# Side-chain chemistry at a modelled nanobody interface with an RsbRD N-terminal domain protein

The target, an RsbT co-antagonist protein RsbRD N-terminal domain-containing protein from Archangiaceae, is represented by this sequence: MGMLGHTDIQTTMGLSQLIERHRQEVIVRWKEMVRTLSDARHLSEESLENHVPDLLDWLVVRLRDRDAADVYGSQMLSRVHAFQRVGDDFDLVEVLAELAVLRDVLLGVWAEQPGEASPAEVIQLNRDLDDVVAVCTTEFARQILAKYGAPREATQAMGP

The starting binder is a nanobody of 121 residues: EVQLVESGGGLVQPGGSLRLSCAASGRTDSIIIVGWFRQAPGKGRELVASIEVSTGNTYYPDSVEGRFTISRDNAKRMVYLQMNSLRAEDTAVYYCAALVPEDDGRLRLYWGQGTQVTVSS

Predicted structure:
């Protein structure tokens, strides 16, 4: 259970390995749920996925090795994804919903594998997901405000 | 296994223009996104342009929209950042960065060493 783990019972899989093993399932389940959003309904498979598979892969690297997953890569992916969703005519609620669905699918996969991955790893996953959500929604809001003429503050007014 | 080298920085007056170049070598066929970041003294790095290799789609934050243009030349393995209507606040070290899926499935962000852009009268 703890971070140092007791390995003598059976090989407990780390969260990154668990997600990697179920990667395709996570993506498929995420797409099925997101496809119910009105502006996602008619997107091609490529446009629907956009950078969510890349963000998932980045989260996996963050769980395994925080130094290998440069924070600027996550910021780049999150901002590019958010910008494309403006072009897909999503509203902010839909952007939040698709990211919440990703969290729900990941937690569901973990819950379906009792005894795997520690709660500490799950807490860390949720922290990394919160960062993705923060960057995506902040960028989305900035793009919407700039497009529709609301007060534009070039600062991080949409920050935490 | 991807190497990036920036060039084209320098000193320019407000309102002027510069074109930055990023030469890519190594396993460049694996790059999925190329971006330009900048870092002003005492600040973090800020993404100022990116281009998706597969689609050609570009991204710009509001601070540079309409003034900066990213483009690429596949034959020369080059990515360019055209910077017009430069302002004092554009003064920074500019970095080229490339996002690459590695053979082990990990995403990695490769960085150049940076080129200085200084906008002052």
């Amino acid at each position: 259970m703890g971070m140092l783990g007791h390995t003598d019972i059976q090989t407990t899989m780390g969260l990154s390995q668990l997600i990697e093993r179920h990667r395709q399932e996570v993506i498929v389940r995420w797409k099925e749920m997101v496809r119910t959003l009105s502006d996602a309904r008619h997107l091609s498979e490529e446009s629907l996925e956009n950078h969510v598979p890349d963000l998932l892969d980045w989260l996996v690297v963050r769980l395994r090795d925080r130094d290998a997953a440069d924070v600027y890569g996550s910021q780049m992916l999150s901002r590019v994804h958010a910008f494309q969703r403006v072009g897909d005519d999503f509203d902010l609620v839909e952007v939040l919903a698709e990211l919440a669905v990703l969290r729900d699918v990941l937690l569901g996969v973990w819950a379906e594998q009792p005894g795997e991955a520690s709660p500490a790893e799950v807490i860390q996953l949720n922290r990394d997901l919160d960062d993705v959500v923060a960057v995506c929604t902040t960028e989305f809001a900035r793009q919407i405000l700039a497009k529709y003429g609301a007060p534009r503050e070039a600062t991080q007014a949409m920050g935490p | 296994e991807v190497q990036l080298v920036e060039s084209g920085g320098g000193l320019v007056q407000p309102g002027g223009s510069l074109r930055l170049s990023c030469a890519a070598s190594g396993r460049t066929d694996s790059i999925i996104i190329v971006g330009w970041f900048r870092q002003a003294p005492g600040k973090g790095r800020e993404l100022v342009a990116s281009i998706e290799v597969s689609t050609g789609n570009t991204y710009y934050p509001d601070s540079v929209e309409g003034r900066f243009t990213i483009s690429r030349d596949n034959a020369k393995r080059m990515v360019y950042l055209q910077m017009n209507s430069l302002r004092a606040e554009d003064t920074a070290v500019y970095y080229c960065a490339a996002l690459v899926p590695e053979d082990d499935g990990r995403l990695r962000l490769y960085w150049g060493q940076g080129t200085q852009v200084t906008v002052s009268s």

The site is largely helical. Target Y72, M76, L77 and V80 offer hydrophobic surface, while H51, D54 and D57 form a polar, acidic patch near W58. The binder's framework residues F37, R45, L47 and W111 gather around Y72 and M76. CDR1 and CDR2 meet H51, CDR2 also reaches F83 and E139, and CDR3 covers the region around W58.

All structures and binding outcomes described here are computed, not measured. Numbering is sequential along each chain and follows no antibody scheme. Every substitution is in the binder, and each design is compared with the baseline, the best design up to that point.

## 1. I33V + N57P

I33 in CDR1 rests against target H51 and M76, while the binder's N57 in CDR2 grazes target Q84. The modelled interface deteriorates sharply, leaving no reliable placement. Valine offers less hydrophobic surface and proline constrains the backbone, so either could be responsible.

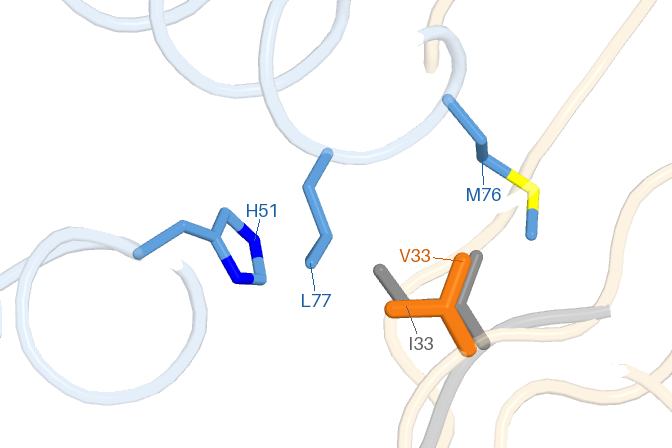
I33V beside target H51, M76 and L77, with the old side chain gray, the new one orange and target residues blue. Dashes in these pictures mark polar contacts in a single prediction; the text goes by what most predictions agree on, which may be fewer bonds.

## 2. N57S + R106W

The lightly engaged N57 changes together with CDR3 residue R106, which touches target V61 and R64. A large deterioration follows, and the binder's position becomes uncertain. Removing the like-charge pairing with R64 evidently does not suffice; tryptophan may be too bulky, although serine could also contribute.

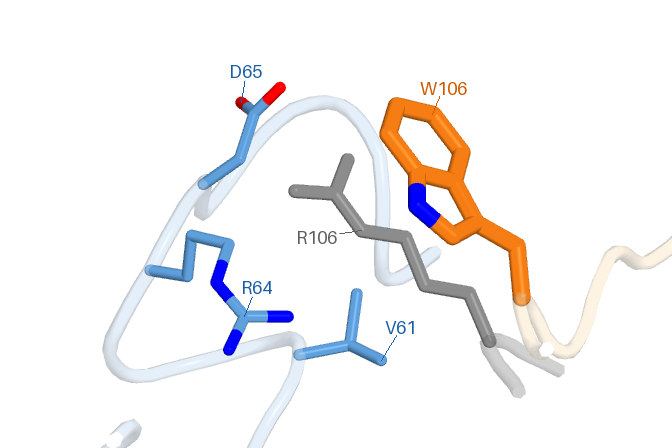
R106W overlaid on the earlier pose, with target V61, R64 and D65.

## 3. G35L

G35 in CDR1 makes only glancing contact with target M76. With leucine, the modelled interface deteriorates severely and no dependable pose emerges. The absence of a side chain probably leaves room that M76 or neighbouring binder residues need.

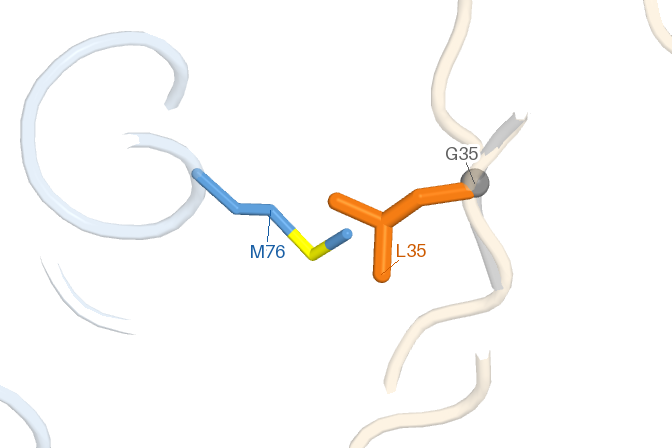
G35L overlaid on the earlier pose, next to target M76.

## 4. L99S

L99 in CDR3 lies against target L77. This substitution alone makes the modelled interface deteriorate greatly, with no trustworthy arrangement of the chains. A small, polar serine presumably cannot replace the hydrophobic contact between the leucines.

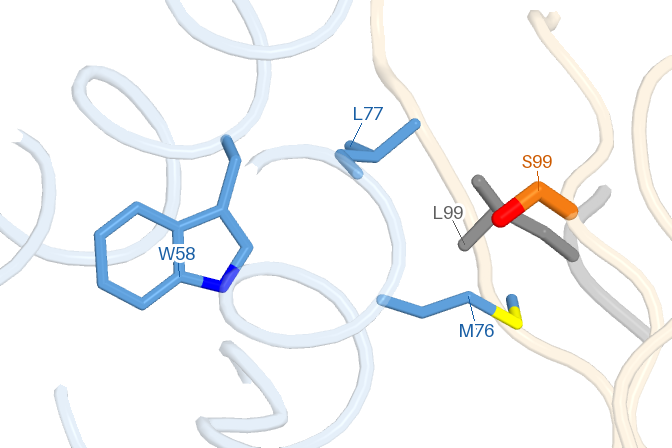
L99S with target W58, M76 and L77.

## 5. L109V

L109 in CDR3 leans on target Y72. The modelled interface deteriorates. V109 still meets Y72 and adds contact and a backbone hydrogen bond with target D70, while binder L99 reaches M76 and R106 no longer sits close to R64's charge. However, binder W111 loses its hydrogen bond to D70. The shorter side chain may shift the loop unfavorably, and the starting design remains the baseline.

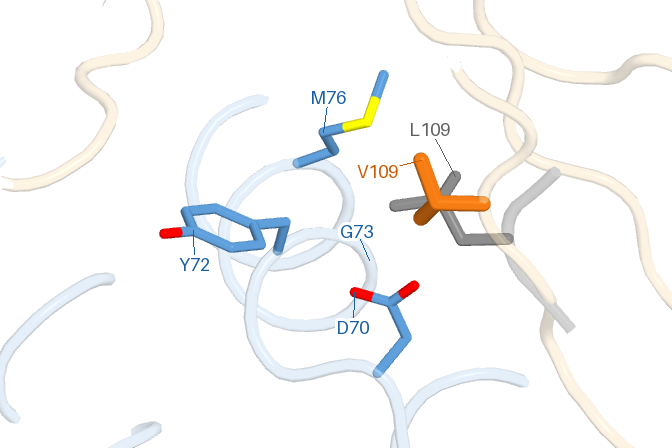
L109V with target D70, Y72, G73 and M76.

## 6. L107I

L107 in CDR3 contacts target D54, D57 and W58. Here the modelled interface improves, and L107I is carried forward. Isoleucine keeps the same partners, while binder L109 gains contact with target G73. Branching nearer the backbone may seat the loop better, although the contacts explain little of the gain.

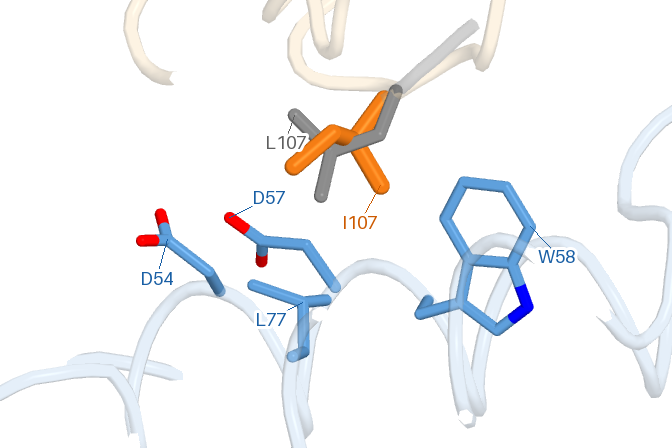
L107I with target D54, D57, W58 and L77.

## 7. E52K

E52 in CDR2 touches target H51 and hydrogen-bonds to it. Reversing the charge causes the modelled interface to deteriorate. K52 stays against H51 but bonds to target N50 instead, and binder L109 loses G73. In this setting lysine finds no acidic partner, which may leave the lost bond poorly compensated.

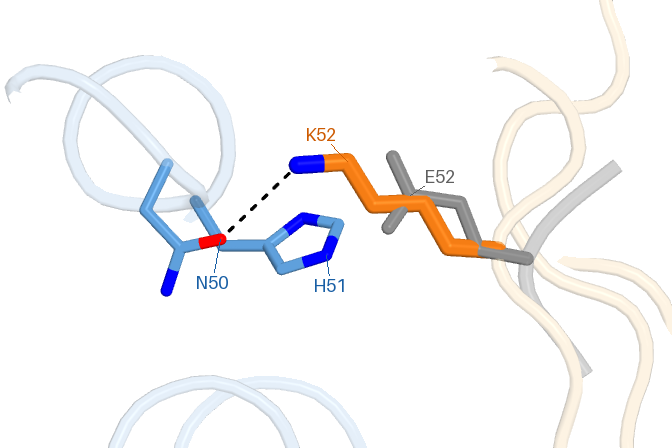
E52K with target N50 and H51.

## 8. G35M + T55V

G35 skims target M76, and T55 in CDR2 has no persistent target contact. The result is a severe deterioration, without a credible pose. Although T55V may contribute, the resemblance to G35L suggests that even a flexible side chain crowds position 35.

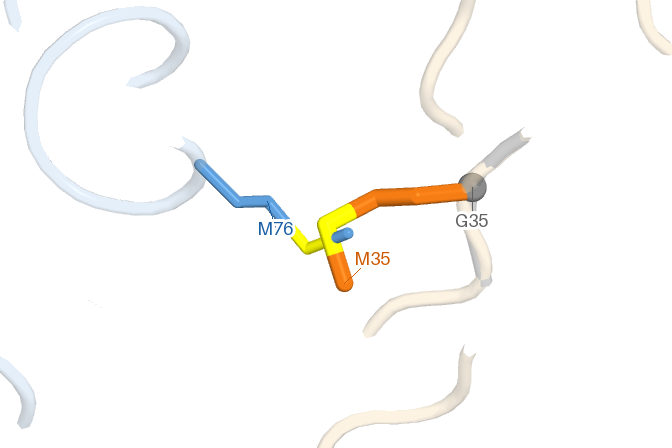
G35M overlaid on the earlier pose, next to target M76.

## 9. I33Y + E52K + T58Q

I33 contacts target H51 and M76, E52 bonds to H51, and T58 in CDR2 brushes F83. The modelled interface improves, and all three substitutions enter the baseline.

Y33 keeps the isoleucine's partners, extends to target D54 and L77, and hydrogen-bonds to H51 and D54. K52 lies against H51, bonds to the N50 backbone and forms a salt bridge with D54, while Q58 remains peripheral. Elsewhere, binder L99 gains M76, I107 exchanges D54 for V61, R106 loses V61, and N57 loses a hydrogen bond to Q84. Since E52K alone was unfavorable, tyrosine may organize a polar network that lysine can join, but its contribution is not isolated.

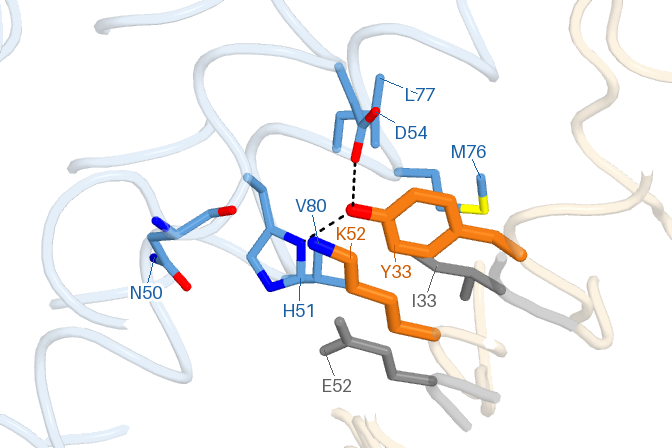
I33Y + E52K with target N50, H51, D54, M76, L77 and V80.

## 10. K52L + L109Y

K52 engages target N50, H51 and D54, and L109 now touches both W58 and Y72. The modelled interface deteriorates steeply, and the placement becomes unreliable. Leucine cannot make lysine's polar bonds, and tyrosine may overfill the space beside the target's aromatic rings.

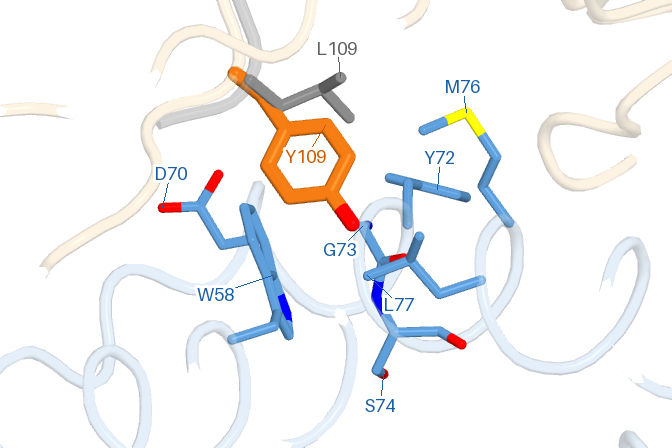
L109Y overlaid on the earlier pose, with target W58, D70, Y72, G73, S74, M76 and L77.

## 11. K52I + Y59I

Alongside K52, which pairs with target D54, this design changes CDR2 residue Y59, which spans R79, V80 and F83 and hydrogen-bonds to E139. A major deterioration leaves the complex poorly defined. Both isoleucines remove polar groups, and losing the broad ring at 59 may compound the effect.

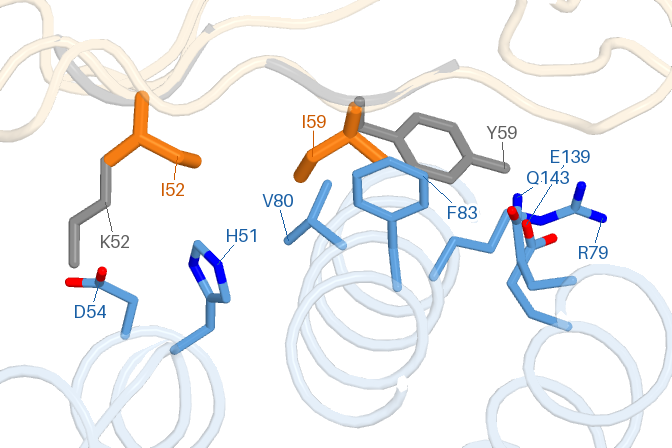
K52I + Y59I overlaid on the earlier pose, with target H51, D54, R79, V80, F83, E139 and Q143.

## 12. K52D + R108E

K52 forms its salt bridge with target D54, whereas R108 in CDR3 only grazes W58. With both charges reversed, the modelled interface deteriorates drastically and no pose is convincing. Repulsion from the acidic patch is plausible, though the original glutamate at 52 shows that an acid can be accommodated in another context.

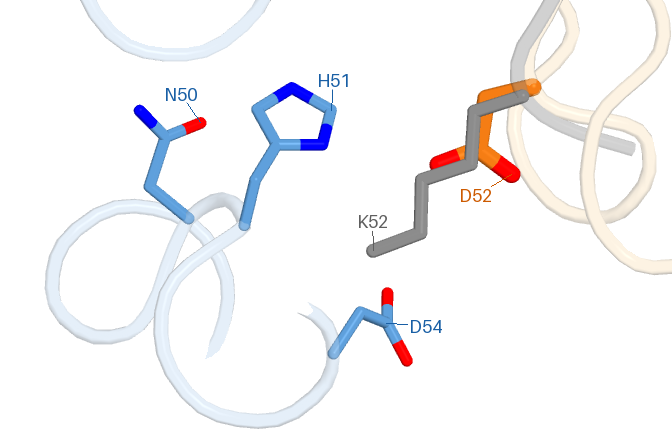
K52D overlaid on the earlier pose, with target N50, H51 and D54.

## 13. Y33F + R108Y

Y33 hydrogen-bonds to target H51 and D54, and R108 is marginal at W58. The deterioration of the modelled interface is large. F33 touches H51, M76, L77 and V80 but makes neither hydrogen bond, and binder K52 loses its bond to the N50 backbone. Y108 finds no lasting partner. The missing hydroxyl is a likely cause, although R108Y cannot be excluded.

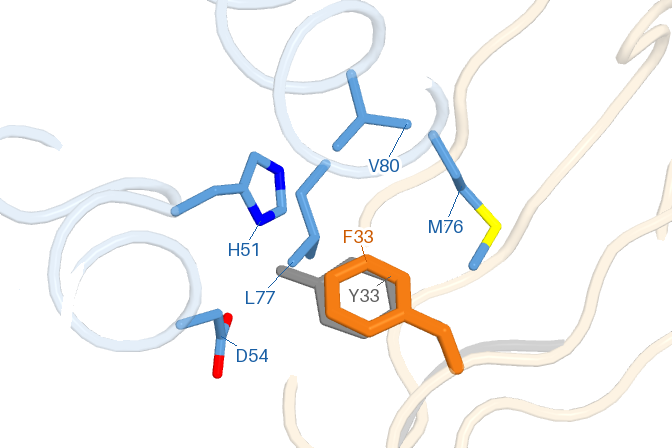
Y33F with target H51, D54, M76, L77 and V80.

## 14. K52T + Y59K + L99I

K52 reaches target D54, Y59 covers the surface around F83, and L99 now contacts W58, M76 and L77. The modelled interface again deteriorates heavily, with no secure placement. Threonine is short and uncharged, lysine brings positive charge near target R79, and isoleucine reshapes a hydrophobic contact. These effects cannot be separated.

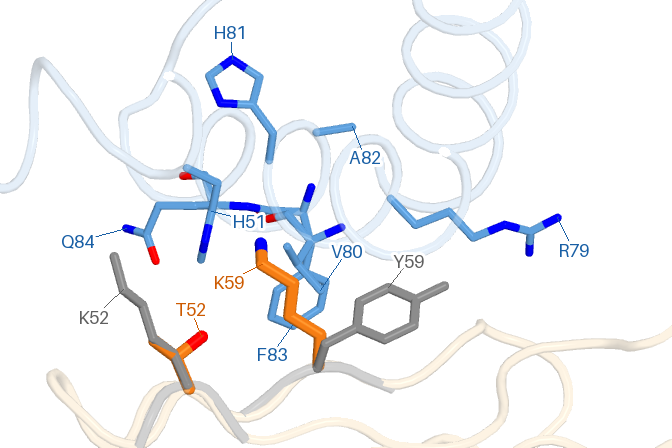
K52T + Y59K overlaid on the earlier pose, with target H51, R79, V80, H81, A82, F83 and Q84.

## 15. S50W

The binder's S50, in CDR2, makes faint contact with target V80. Tryptophan brings a pronounced deterioration and no dependable model of the complex. As with G35, sparse contact probably does not mean there is space for a large side chain.

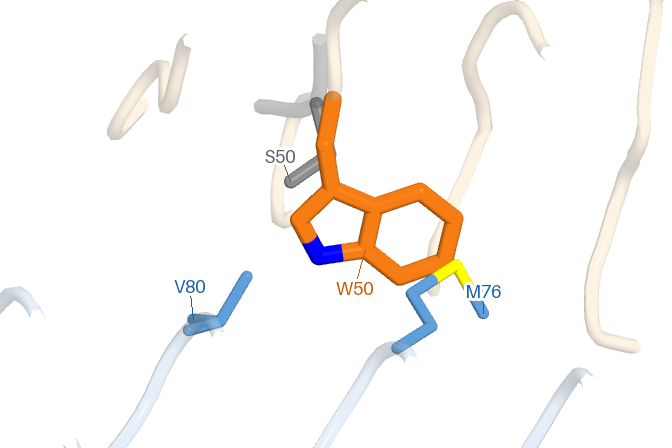
S50W with target M76 and V80.

## 16. Y33L + S50G + R108K

Y33 links target H51 and D54 to M76 and L77, while S50 and R108 lightly touch V80 and W58, respectively. The modelled interface deteriorates, though less than in design 13. L33 meets H51, M76 and V80 without hydrogen bonds, neither G50 nor K108 holds a contact, and K52 loses its salt bridge.

Other binder residues may partly compensate: I32 touches D54, R106 regains V61, and W111 bonds to D70. The pattern again suggests that Y33 supports K52.

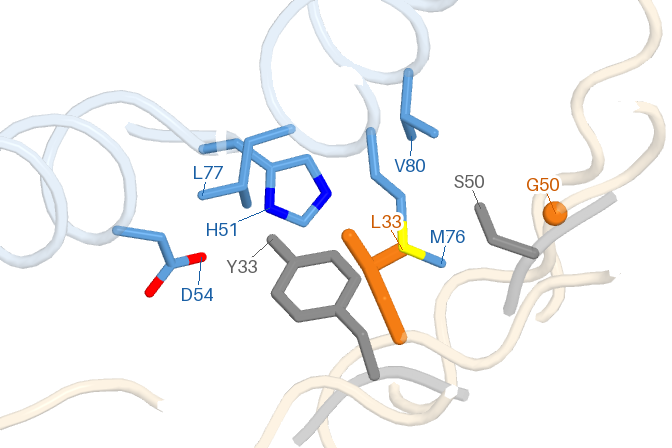
Y33L + S50G with target H51, D54, M76, L77 and V80.

## 17. Y33F + Q58E + I107V

Y33 bonds to target H51 and D54, Q58 brushes F83, and I107 sits against D57, W58 and V61. Together the substitutions make the modelled interface deteriorate sharply, leaving its geometry uncertain. Loss of the hydroxyl recurs here, but the added charge and the smaller side chain at 107 could also matter.

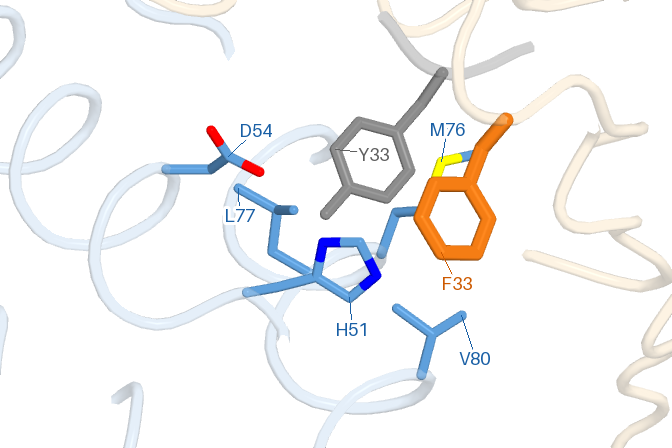
Y33F with target H51, D54, M76, L77 and V80.

## 18. I32R + G105T

I32 in CDR1 has marginal contact with target D54, as G105 in CDR3 does with E20 and R64. The modelled interface improves, and both substitutions are retained. R32 forms salt bridges with D54 and D57, and T105 settles against E20, although binder I107 loses V61. Charge complementarity is an attractive explanation, but neither substitution is tested alone.

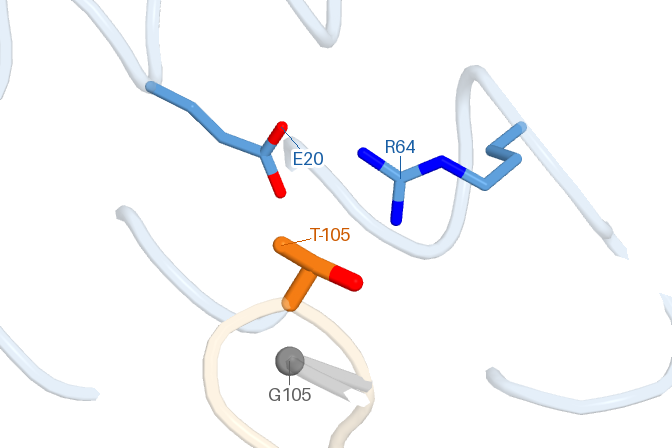
G105T with target E20 and R64.

## The final design and the requirements of the site

Design 18 is the best overall, carrying I32R + I33Y + E52K + T58Q + G105T + L107I. Its modelled interface is confidently placed and greatly improved over the start.

Final sequence: EVQLVESGGGLVQPGGSLRLSCAASGRTDSIRYVGWFRQAPGKGRELVASIKVSTGNQYYPDSVEGRFTISRDNAKRMVYLQMNSLRAEDTAVYYCAALVPEDDTRIRLYWGQGTQVTVSS

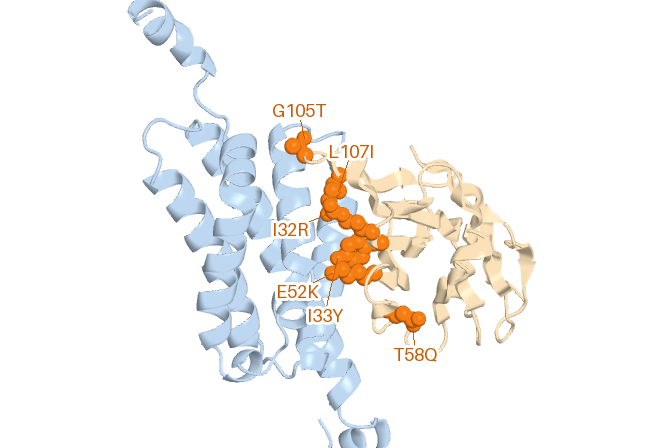
The final complex, with the target pale blue, the binder pale orange and side chains that differ from the start as orange spheres.

The predictions favor a binder that meets the target's H51, D54 and D57 with hydrogen-bond donors and positive charge. Tyrosine at binder position 33 bonds to this patch while also covering M76 and L77. Arginine at 32 and lysine at 52 supply salt bridges, although lysine is favored only in designs that also carry Y33 and Q58.

Around target W58, Y72, M76 and L77, the models favor closely fitted aliphatic side chains: leucine at 99 and 109, and isoleucine at 107. Framework residues F37, R45, L47 and W111 complete this surface but are never varied. Y59 extends the interface across F83 to E139, and T105 reaches E20.

The predictions disfavor bulky side chains at binder positions 35 and 50, serine at 99 and valine at 109. Designs that remove the hydroxyl of Y33, the charge of K52 or the ring of Y59 also fare worse, although each of those changes is seen only alongside others.